Biochemist: A methionine sits on one helix of our target, a putative pre-16S rRNA nuclease, amid hydrophobic side chains bordered by charged ones.

The target sequence is MLDGRIMGLDVGDKTIGVAVSDLMGLTAQGVKTIKRVGKKKDIEELKAIIKEKQVNKIVSGLPKNMNGTLGPQGEKVIKFCELVKAETGIDVEFWDERLSTVAAERSLLEADVSRQKRKKVIDMLAAVIILQGYLDFKINS

The starting minibinder is EAEARLRQRIRRLRQLIRVLMRMIIQKGGDPEEVARVKRKYERMVARARNLEEINETLKAWIRRLLRMLFEAQARLEQ

Backbone model:
Amino acid sequence: MLDGRIMGLDVGDKTIGVAVSDLMGLTAQGVKTIKRVGKKKDIEELKAIIKEKQVNKIVSGLPKNMNGTLGPQGEKVIKFCELVKAETGIDVEFWDERLSTVAAERSLLEADVSRQKRKKVIDMLAAVIILQGYLDFKINS
Amino acid sequence: EAEARLRQRIRRLRQLIRVLMRMIIQKGGDPEEVARVKRKYERMVARARNLEEINETLKAWIRRLLRMLFEAQARLEQ
């Protein structure tokens, strides 16, 4: 049993995908896709979810280049998550989303889903995929 | 060996199906339609003669769920 839920984030330029764990820390469930309007308002929406779902830990995807280096998108994510920690007091752990999205991509490929549709699905489900990958890793480690 | 790989693939496809069903509902999709589709494909899985037929059924289920997911997303963007 967790003392609170873990929130998963997929921080993008236009949207923030939000998922939360169950209290057993076994499954990730999508909660919301926030349409970004500004950092302050975005964080107020996150605070509401944090309170409602009793979140005490945050895991955010961290996009990296194929060679493993941090690019401009990843730097934006880190800066936003620093503000989230400052405003909420909740630690943010980064999770390499390549570790989680490979399994989802494999499943979509195994289902004969086209590359365009795979990208769309991954973009829509990224927060859930990120959080689920983190939870699976914690259980198996 | 081949059977173990196919069983593992089936487990991965089932995980994706669960995620897709939840996401459709989160995006405003009709829970009754998701349940109806689930019952249809579970019946097909129960009737399957072997792991290959199960695999093909799960792939078809995923394609149906993706259509539902994209339709739900499109309604939100209106």
């Amino acid at each position: 049993m967790l003392d609170g839920r873990i929130m998963g984030l997929d921080v993008g330029d236009k949207t923030i995908g939000v998922a939360v764990s169950d209290l057993m820390g076994l499954t990730a469930q999508g909660v919301k896709t926030i349409k970004r309007v500004g950092k302050k308002k975005d964080i107020e929406e996150l605070k509401a979810i944090i309170k409602e779902k009793q979140v005490n830990k945050i895991v955010s995807g961290l996009p990296k280049n194929m060679n493993g280096t941090l690019g401009p998108q990843g730097e934006k994510v880190i800066k936003f998550c620093e503000l989230v920690k400052a405003e909420t007091g909740i630690d943010v752990e980064f999770w390499d989303e390549r570790l989680s999205t490979v399994a989802a991509e494999r499943s979509l490929l195994e289902a004969d889903v086209s590359r365009q549709k795979r990208k769309k699905v991954i973009d829509m489900l990224a927060a859930v995929i990120i959080l689920q990958g983190y939870l699976d890793f914690k259980i198996n480690s | 060996e081949a059977e173990a790989r196919l069983r593992q693939r089936i487990r991965r496809l089932r995980q994706l199906i669960r995620v897709l069903m939840r996401m459709i509902i989160q995006k405003g999709g009709d829970p009754e339609e998701v349940a109806r589709v689930k019952r249809k494909y579970e019946r097909m899985v129960a009737r399957a003669r072997n792991l290959e037929e199960i695999n093909e059924t799960l792939k078809a289920w995923i394609r149906r769920l993706l259509r539902m997911l994209f339709e739900a997303q499109a309604r939100l963007e209106q």

How do they meet?

Structural biologist: The binder's first and third helices lie across the site, both reaching that methionine, target M124. All the structures and binding changes here are predictions, not measurements.

Biochemist: What does the binder mutant L13K/L66V do? That is L13->K/L66->V.

Structural biologist: It is predicted to be strongly beneficial. On helix 1, L13 only grazes the target, whereas K13 makes a salt bridge with target E110. On helix 3, the smaller V66 still touches target V121. The new charge pair plausibly helps, though neither mutation is isolated. This becomes the running best, on which further mutants build.

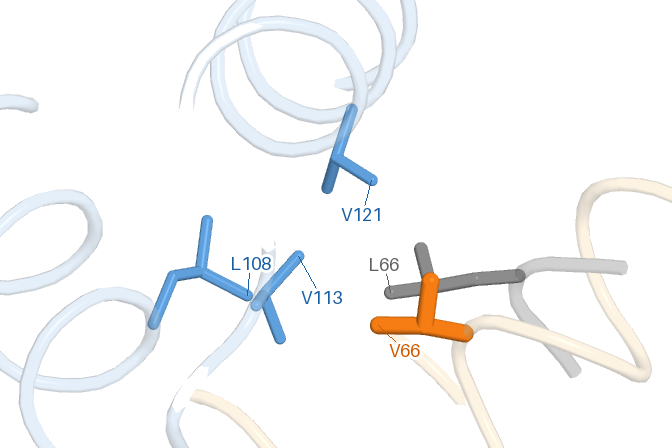
L66->V near target L108, V113 and V121, with the old side chain gray, the new one orange and target residues blue. Each close-up shows one of several predicted models, with close polar atoms joined by dashes; some don't hold up in repeat predictions, and the text doesn't count them.

Biochemist: And R12->K/R63->Y/L69->P/F70->Q?

Structural biologist: That mutant is far less likely to bind, by the model. It has no reliable placement, so its contacts are unknown. Proline may disrupt helix 3 where L69 meets target M124, and glutamine lacks the hydrophobic surface that F70 offers target V121 and M124.

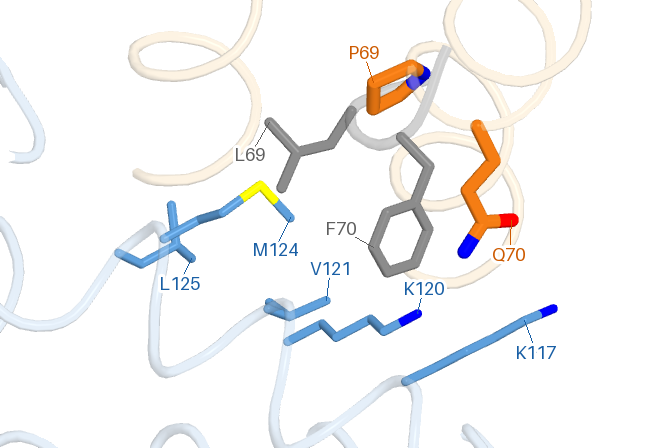
F70->Q and L69->P, overlaid on the earlier pose, near target K117, K120, V121 and M124.

Biochemist: What about V19->P/L20->I/Q26->M/I62->L?

Structural biologist: Together they are predicted to be neutral. I20 and L62 preserve contacts with target L125 and A111, while M26 trades a hydrogen bond to the target's G30 backbone for packing along G30 to K32. The contacts don't explain why helix 1 tolerates proline.

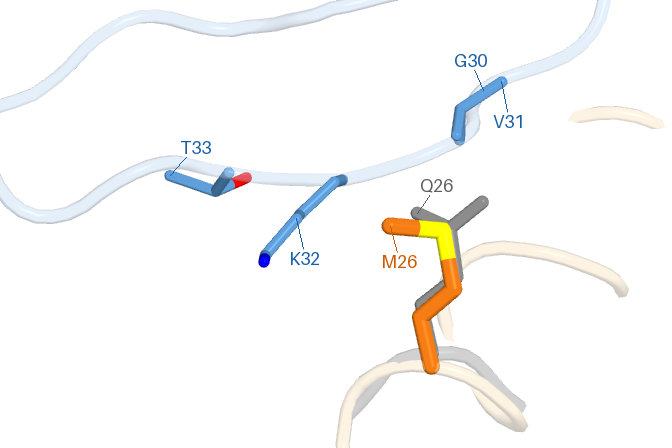
Q26->M beside target G30, V31 and K32, with the old binder overlaid on the new pose.

Biochemist: How does R12->M fare?

Structural biologist: Predicted binding is about the same. Either side chain rests against target A103, so removing a positive charge near target R106 apparently matters little.

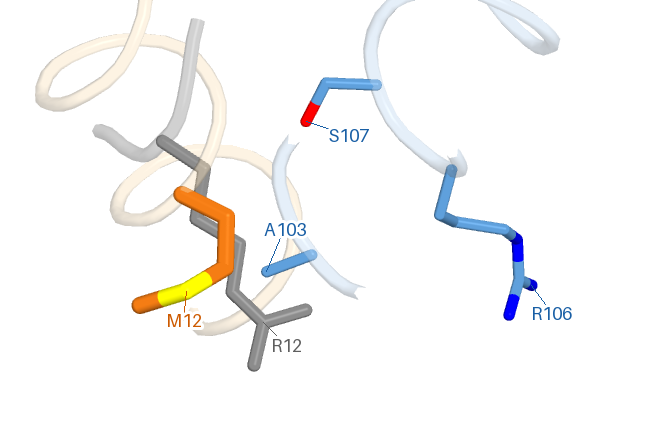
R12->M near target A103, R106 and S107.

Biochemist: And M23->E, further along helix 1?

Structural biologist: It is expected to hurt. M23 lies against target L125 and V128. Glutamate loses L125 and hydrogen-bonds to the target's G30 backbone, and the binder shifts. A charge probably suits this hydrophobic patch poorly.

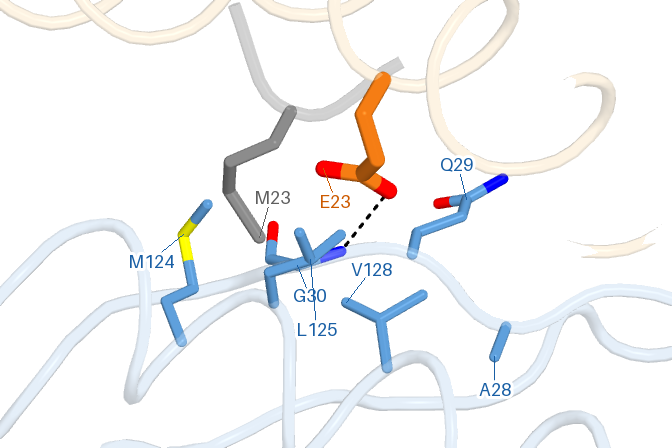
M23->E near target G30, L125 and V128.

Biochemist: What happens with R63->M on helix 3?

Structural biologist: The mutation is predicted to be neutral. Arginine hydrogen-bonds to the backbone of target A111 and pairs with D112; methionine touches target V113 instead. Those polar links seem dispensable.

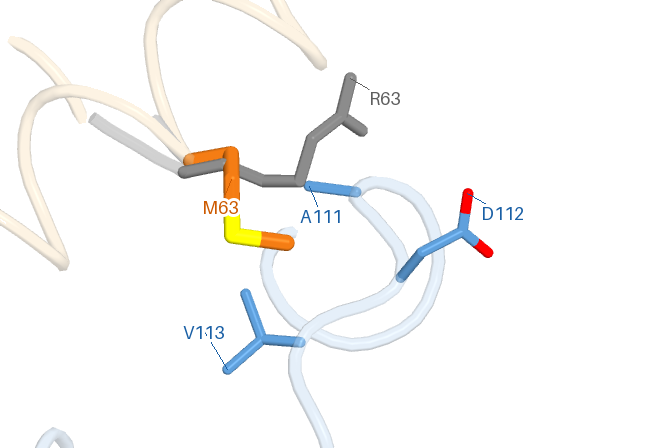
R63->M beside target A111, D112 and V113.

Biochemist: And Q15->F on helix 1?

Structural biologist: The modelled interface improves greatly. Q15 has no lasting partner, but phenylalanine settles against target I129, Q132 and G133. Glycine has no side chain, which probably leaves room for the ring to lie against the helix. Nearby, binder R18 gains a salt bridge with target D136. F15 joins the running best.

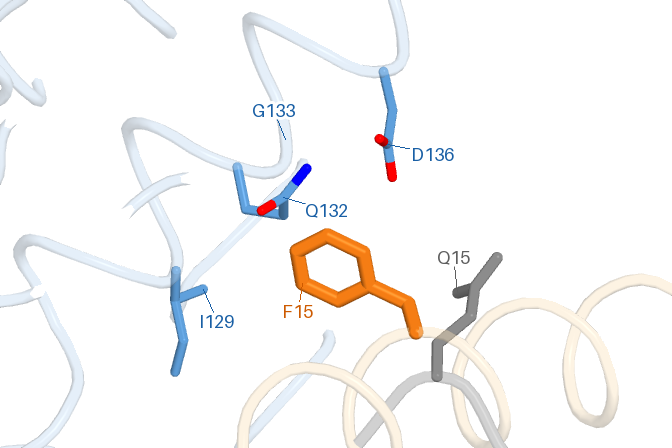
Q15->F with target I129, Q132, G133 and D136.

Biochemist: What of R22->F/M23->L?

Structural biologist: Predicted binding is much weaker. R22 hydrogen-bonds to target Q132 and the A28 backbone, which phenylalanine, now against target Q29, cannot do. L23 keeps target L125 but exchanges V128 for M124. The lost hydrogen bonds are a plausible cause, though either mutation could contribute.

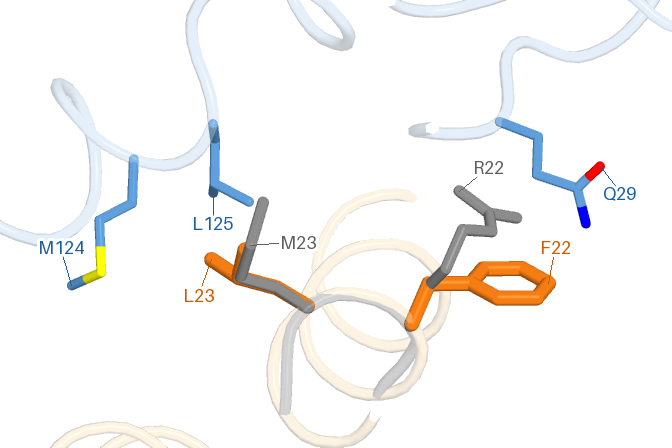
R22->F and M23->L near target Q29, M124 and L125, with the old binder overlaid on the new pose.

Biochemist: How about L16->I/R63->F/L69->V/F70->D?

Structural biologist: The combination is predicted to be strongly deleterious. I16 and V69 scarcely reach target L108 and M124, which the leucines contact, and F63 loses arginine's polar links. D70 pairs with target K117 and K120 but gives up V121 and M124. The new salt bridges apparently cannot offset so much lost packing.

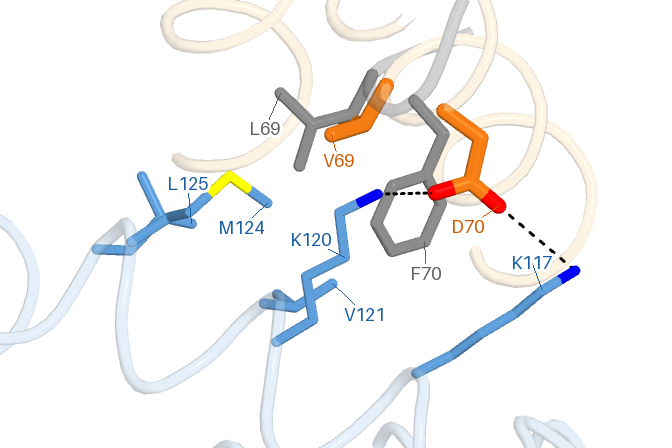
F70->D and L69->V near target K117, K120, V121 and M124.

Biochemist: And R12->I/K13->Y/R18->K/Q26->T?

Structural biologist: The modelled interface deteriorates. I12 and K18 retain target A103 and D136. However, Y13 replaces the salt bridge to target E110 with a hydrogen bond, binder R9 also loses its bridge there, and T26 bonds to target Q29 instead of G30. Reduced charge pairing may contribute.

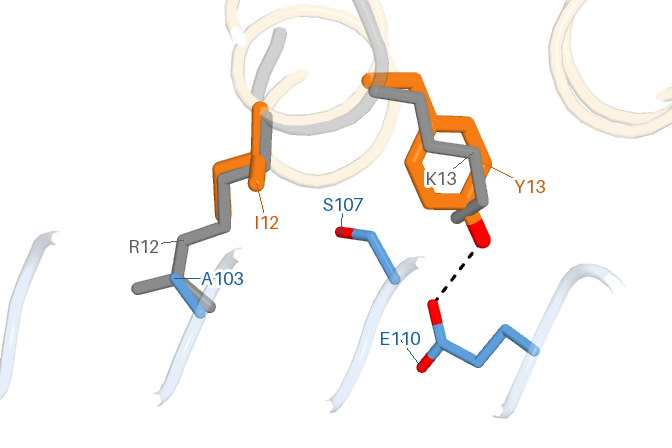
K13->Y and R12->I near target A103, S107 and E110.

Biochemist: What does K13->E/R18->L/L20->F/L69->V do?

Structural biologist: It is expected to hurt badly. E13 puts a negative charge beside target E110, and L18 cannot pair with target D136. F20 reaches more hydrophobic surface, but V69 withdraws from target M124 and binder F15 loses target I129 and G133. Repulsion and disturbed packing probably both count.

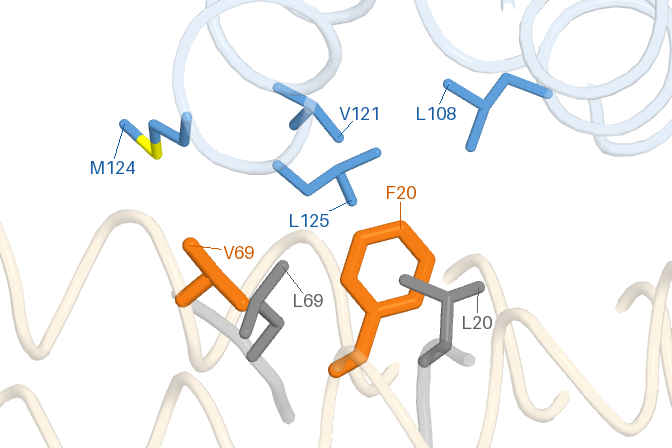
L20->F and L69->V near target L108, V121, M124 and L125.

Biochemist: And R18->Y/V66->M?

Structural biologist: By the model, this mutant is much less likely to bind. Y18 touches target Q132 but forfeits the D136 salt bridge. M66 adds target L108 and K117, while binder L69 loses target V121 and binder R22 its hydrogen bond to Q132. Lost charge pairing or crowding at position 66 could be responsible.

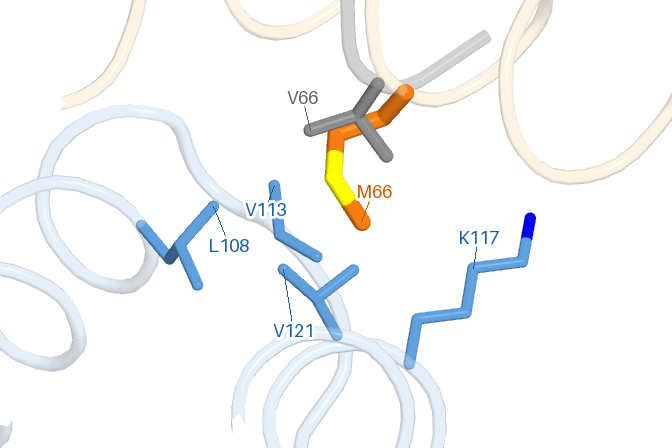
V66->M among target L108, V113, K117 and V121.

Biochemist: What about E1->S/M23->A/R67->D/F70->L?

Structural biologist: Predicted binding is stronger. R67 has no stable partner, whereas D67 forms a salt bridge from helix 3 to target K117. The smaller A23 keeps target L125, L70 keeps target K117 and K120, and position 1 stays out of contact. The charge reversal may outweigh the packing given up, but its effect isn't isolated. All four enter the running best.

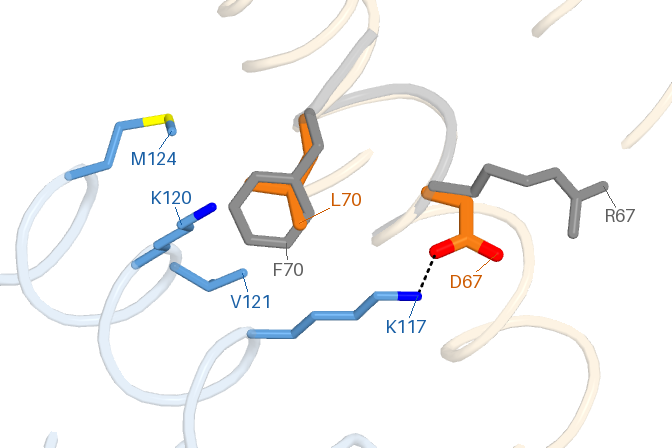
F70->L and R67->D near target K117, K120, V121 and M124.

Biochemist: How does V19->F compare?

Structural biologist: The modelled interface deteriorates sharply. Valine touches target Q132; phenylalanine adds V128 and I129. But binder F15, one helical turn away, loses target I129, Q132 and G133, suggesting that the rings compete for one surface.

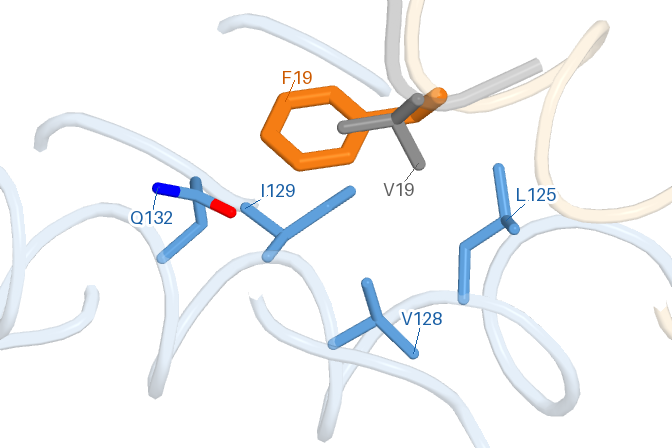
V19->F near target V128, I129 and Q132.

Biochemist: And V19->D/K59->R?

Structural biologist: That pair is predicted to be highly deleterious. R59 preserves helix 3's contacts with target E110 and A111, adding a backbone hydrogen bond. D19 loses target Q132, and binder F15 again loses the same partners. I suspect the aspartate unsettles the neighbouring ring.

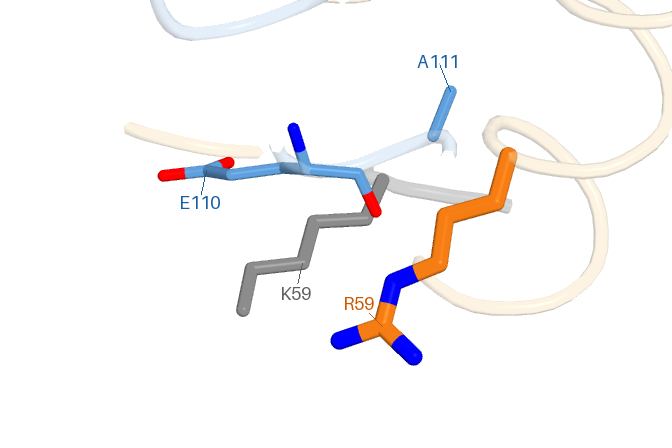
K59->R beside target E110 and A111.

Biochemist: What happens with R12->N/K13->H/R63->E/Q73->F?

Structural biologist: Predicted binding hardly changes. N12 and E63 largely let go of the target, while F73 keeps target M124. H13 hydrogen-bonds to target S107 and E110, perhaps compensating for lysine's salt bridge.

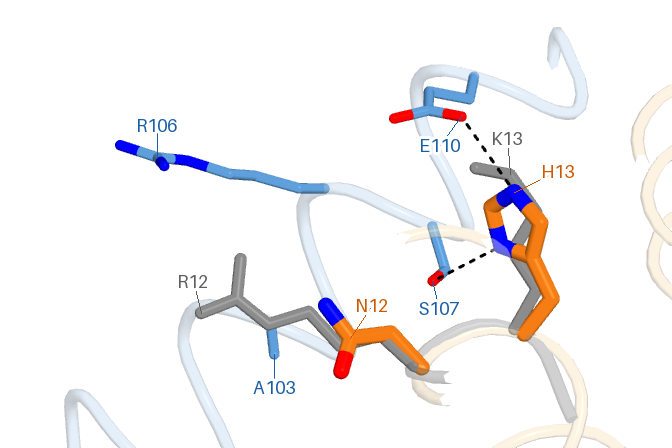
K13->H and R12->N near target A103, S107 and E110.

Biochemist: And L16->P/L20->K?

Structural biologist: They are expected to hurt severely, and no dependable bound arrangement emerges. Proline removes the leucine that meets target L108 and may distort helix 1, while K20 would bring a charge near the hydrophobic target residues V121 and L125.

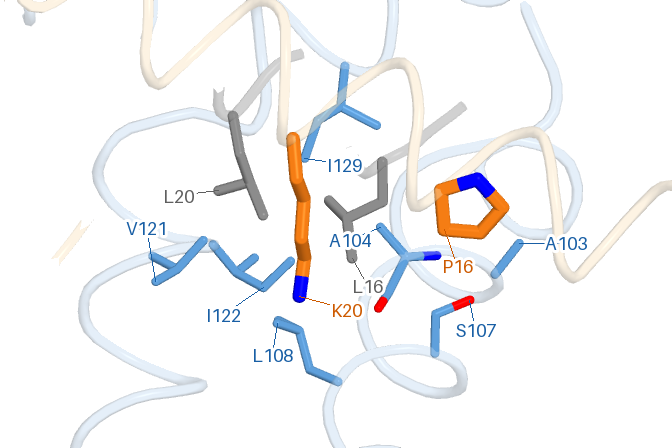
L16->P and L20->K, overlaid on the earlier pose, near target A104, L108 and V121.

Biochemist: What about R12->K alone?

Structural biologist: It is predicted to be neutral. Lysine meets target A103 just as arginine does.

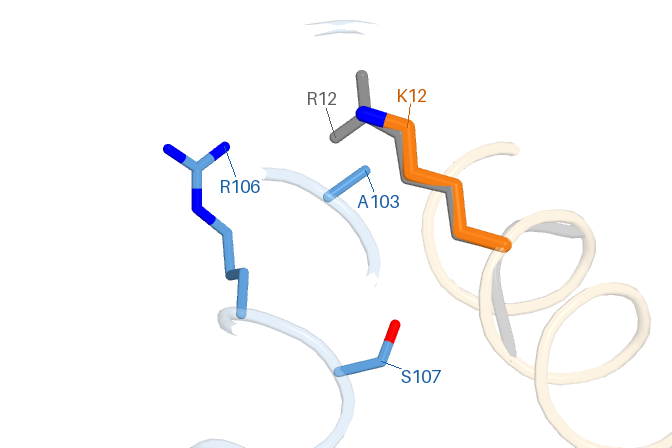
R12->K near target A103, R106 and S107.

Biochemist: And I62->V?

Structural biologist: The modelled interface is about as good as before. Valine still reaches target A111 from helix 3, so isoleucine's extra carbon seems unnecessary.

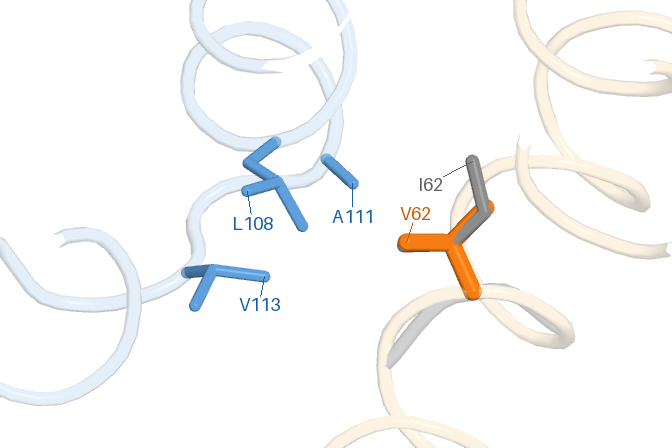
I62->V near target L108, A111 and V113.

Biochemist: Which design comes out best overall?

Structural biologist: The one carrying E1->S/L13->K/Q15->F/M23->A/L66->V/R67->D/F70->L, with predicted binding far stronger than the starting design's.

Its sequence is SAEARLRQRIRRKRFLIRVLMRAIIQKGGDPEEVARVKRKYERMVARARNLEEINETLKAWIRRLVDMLLEAQARLEQ

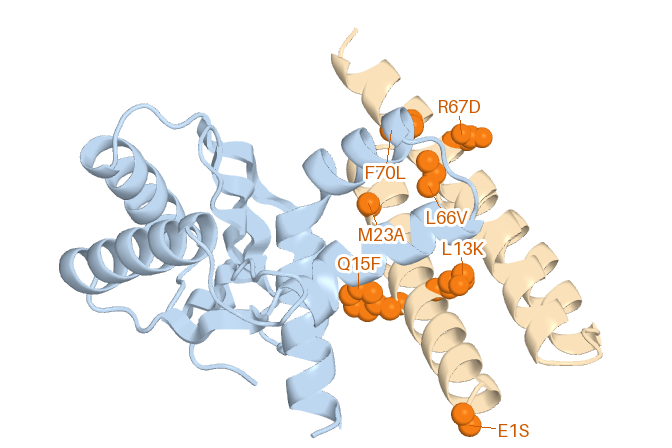
The final complex, with the target pale blue, the binder pale orange and side chains that differ from the start as orange spheres.

Biochemist: So what does this target want from a binder?

Structural biologist: The predictions favor a hydrophobic centre with complementary charges around it. The clearest single gain is an aromatic ring at binder position 15, against target I129, Q132 and G133, with a compact neighbour at 19. Combined mutants suggest keeping leucines at 16 and 69 for target L108 and M124, valine at 66, and nonpolar side chains at 23 and 70. They also favor binder K13, R18 and D67 opposite target E110, D136 and K117, and R22 for hydrogen bonding. Binder positions 12, 62 and 63 tolerate substitution.

The predictions disfavor a bulky ring at 19 and a negative charge at 23. Less certainly, because other mutations accompany them, they argue against acidic residues at 13, 19 or 70 and proline at 16 or 69.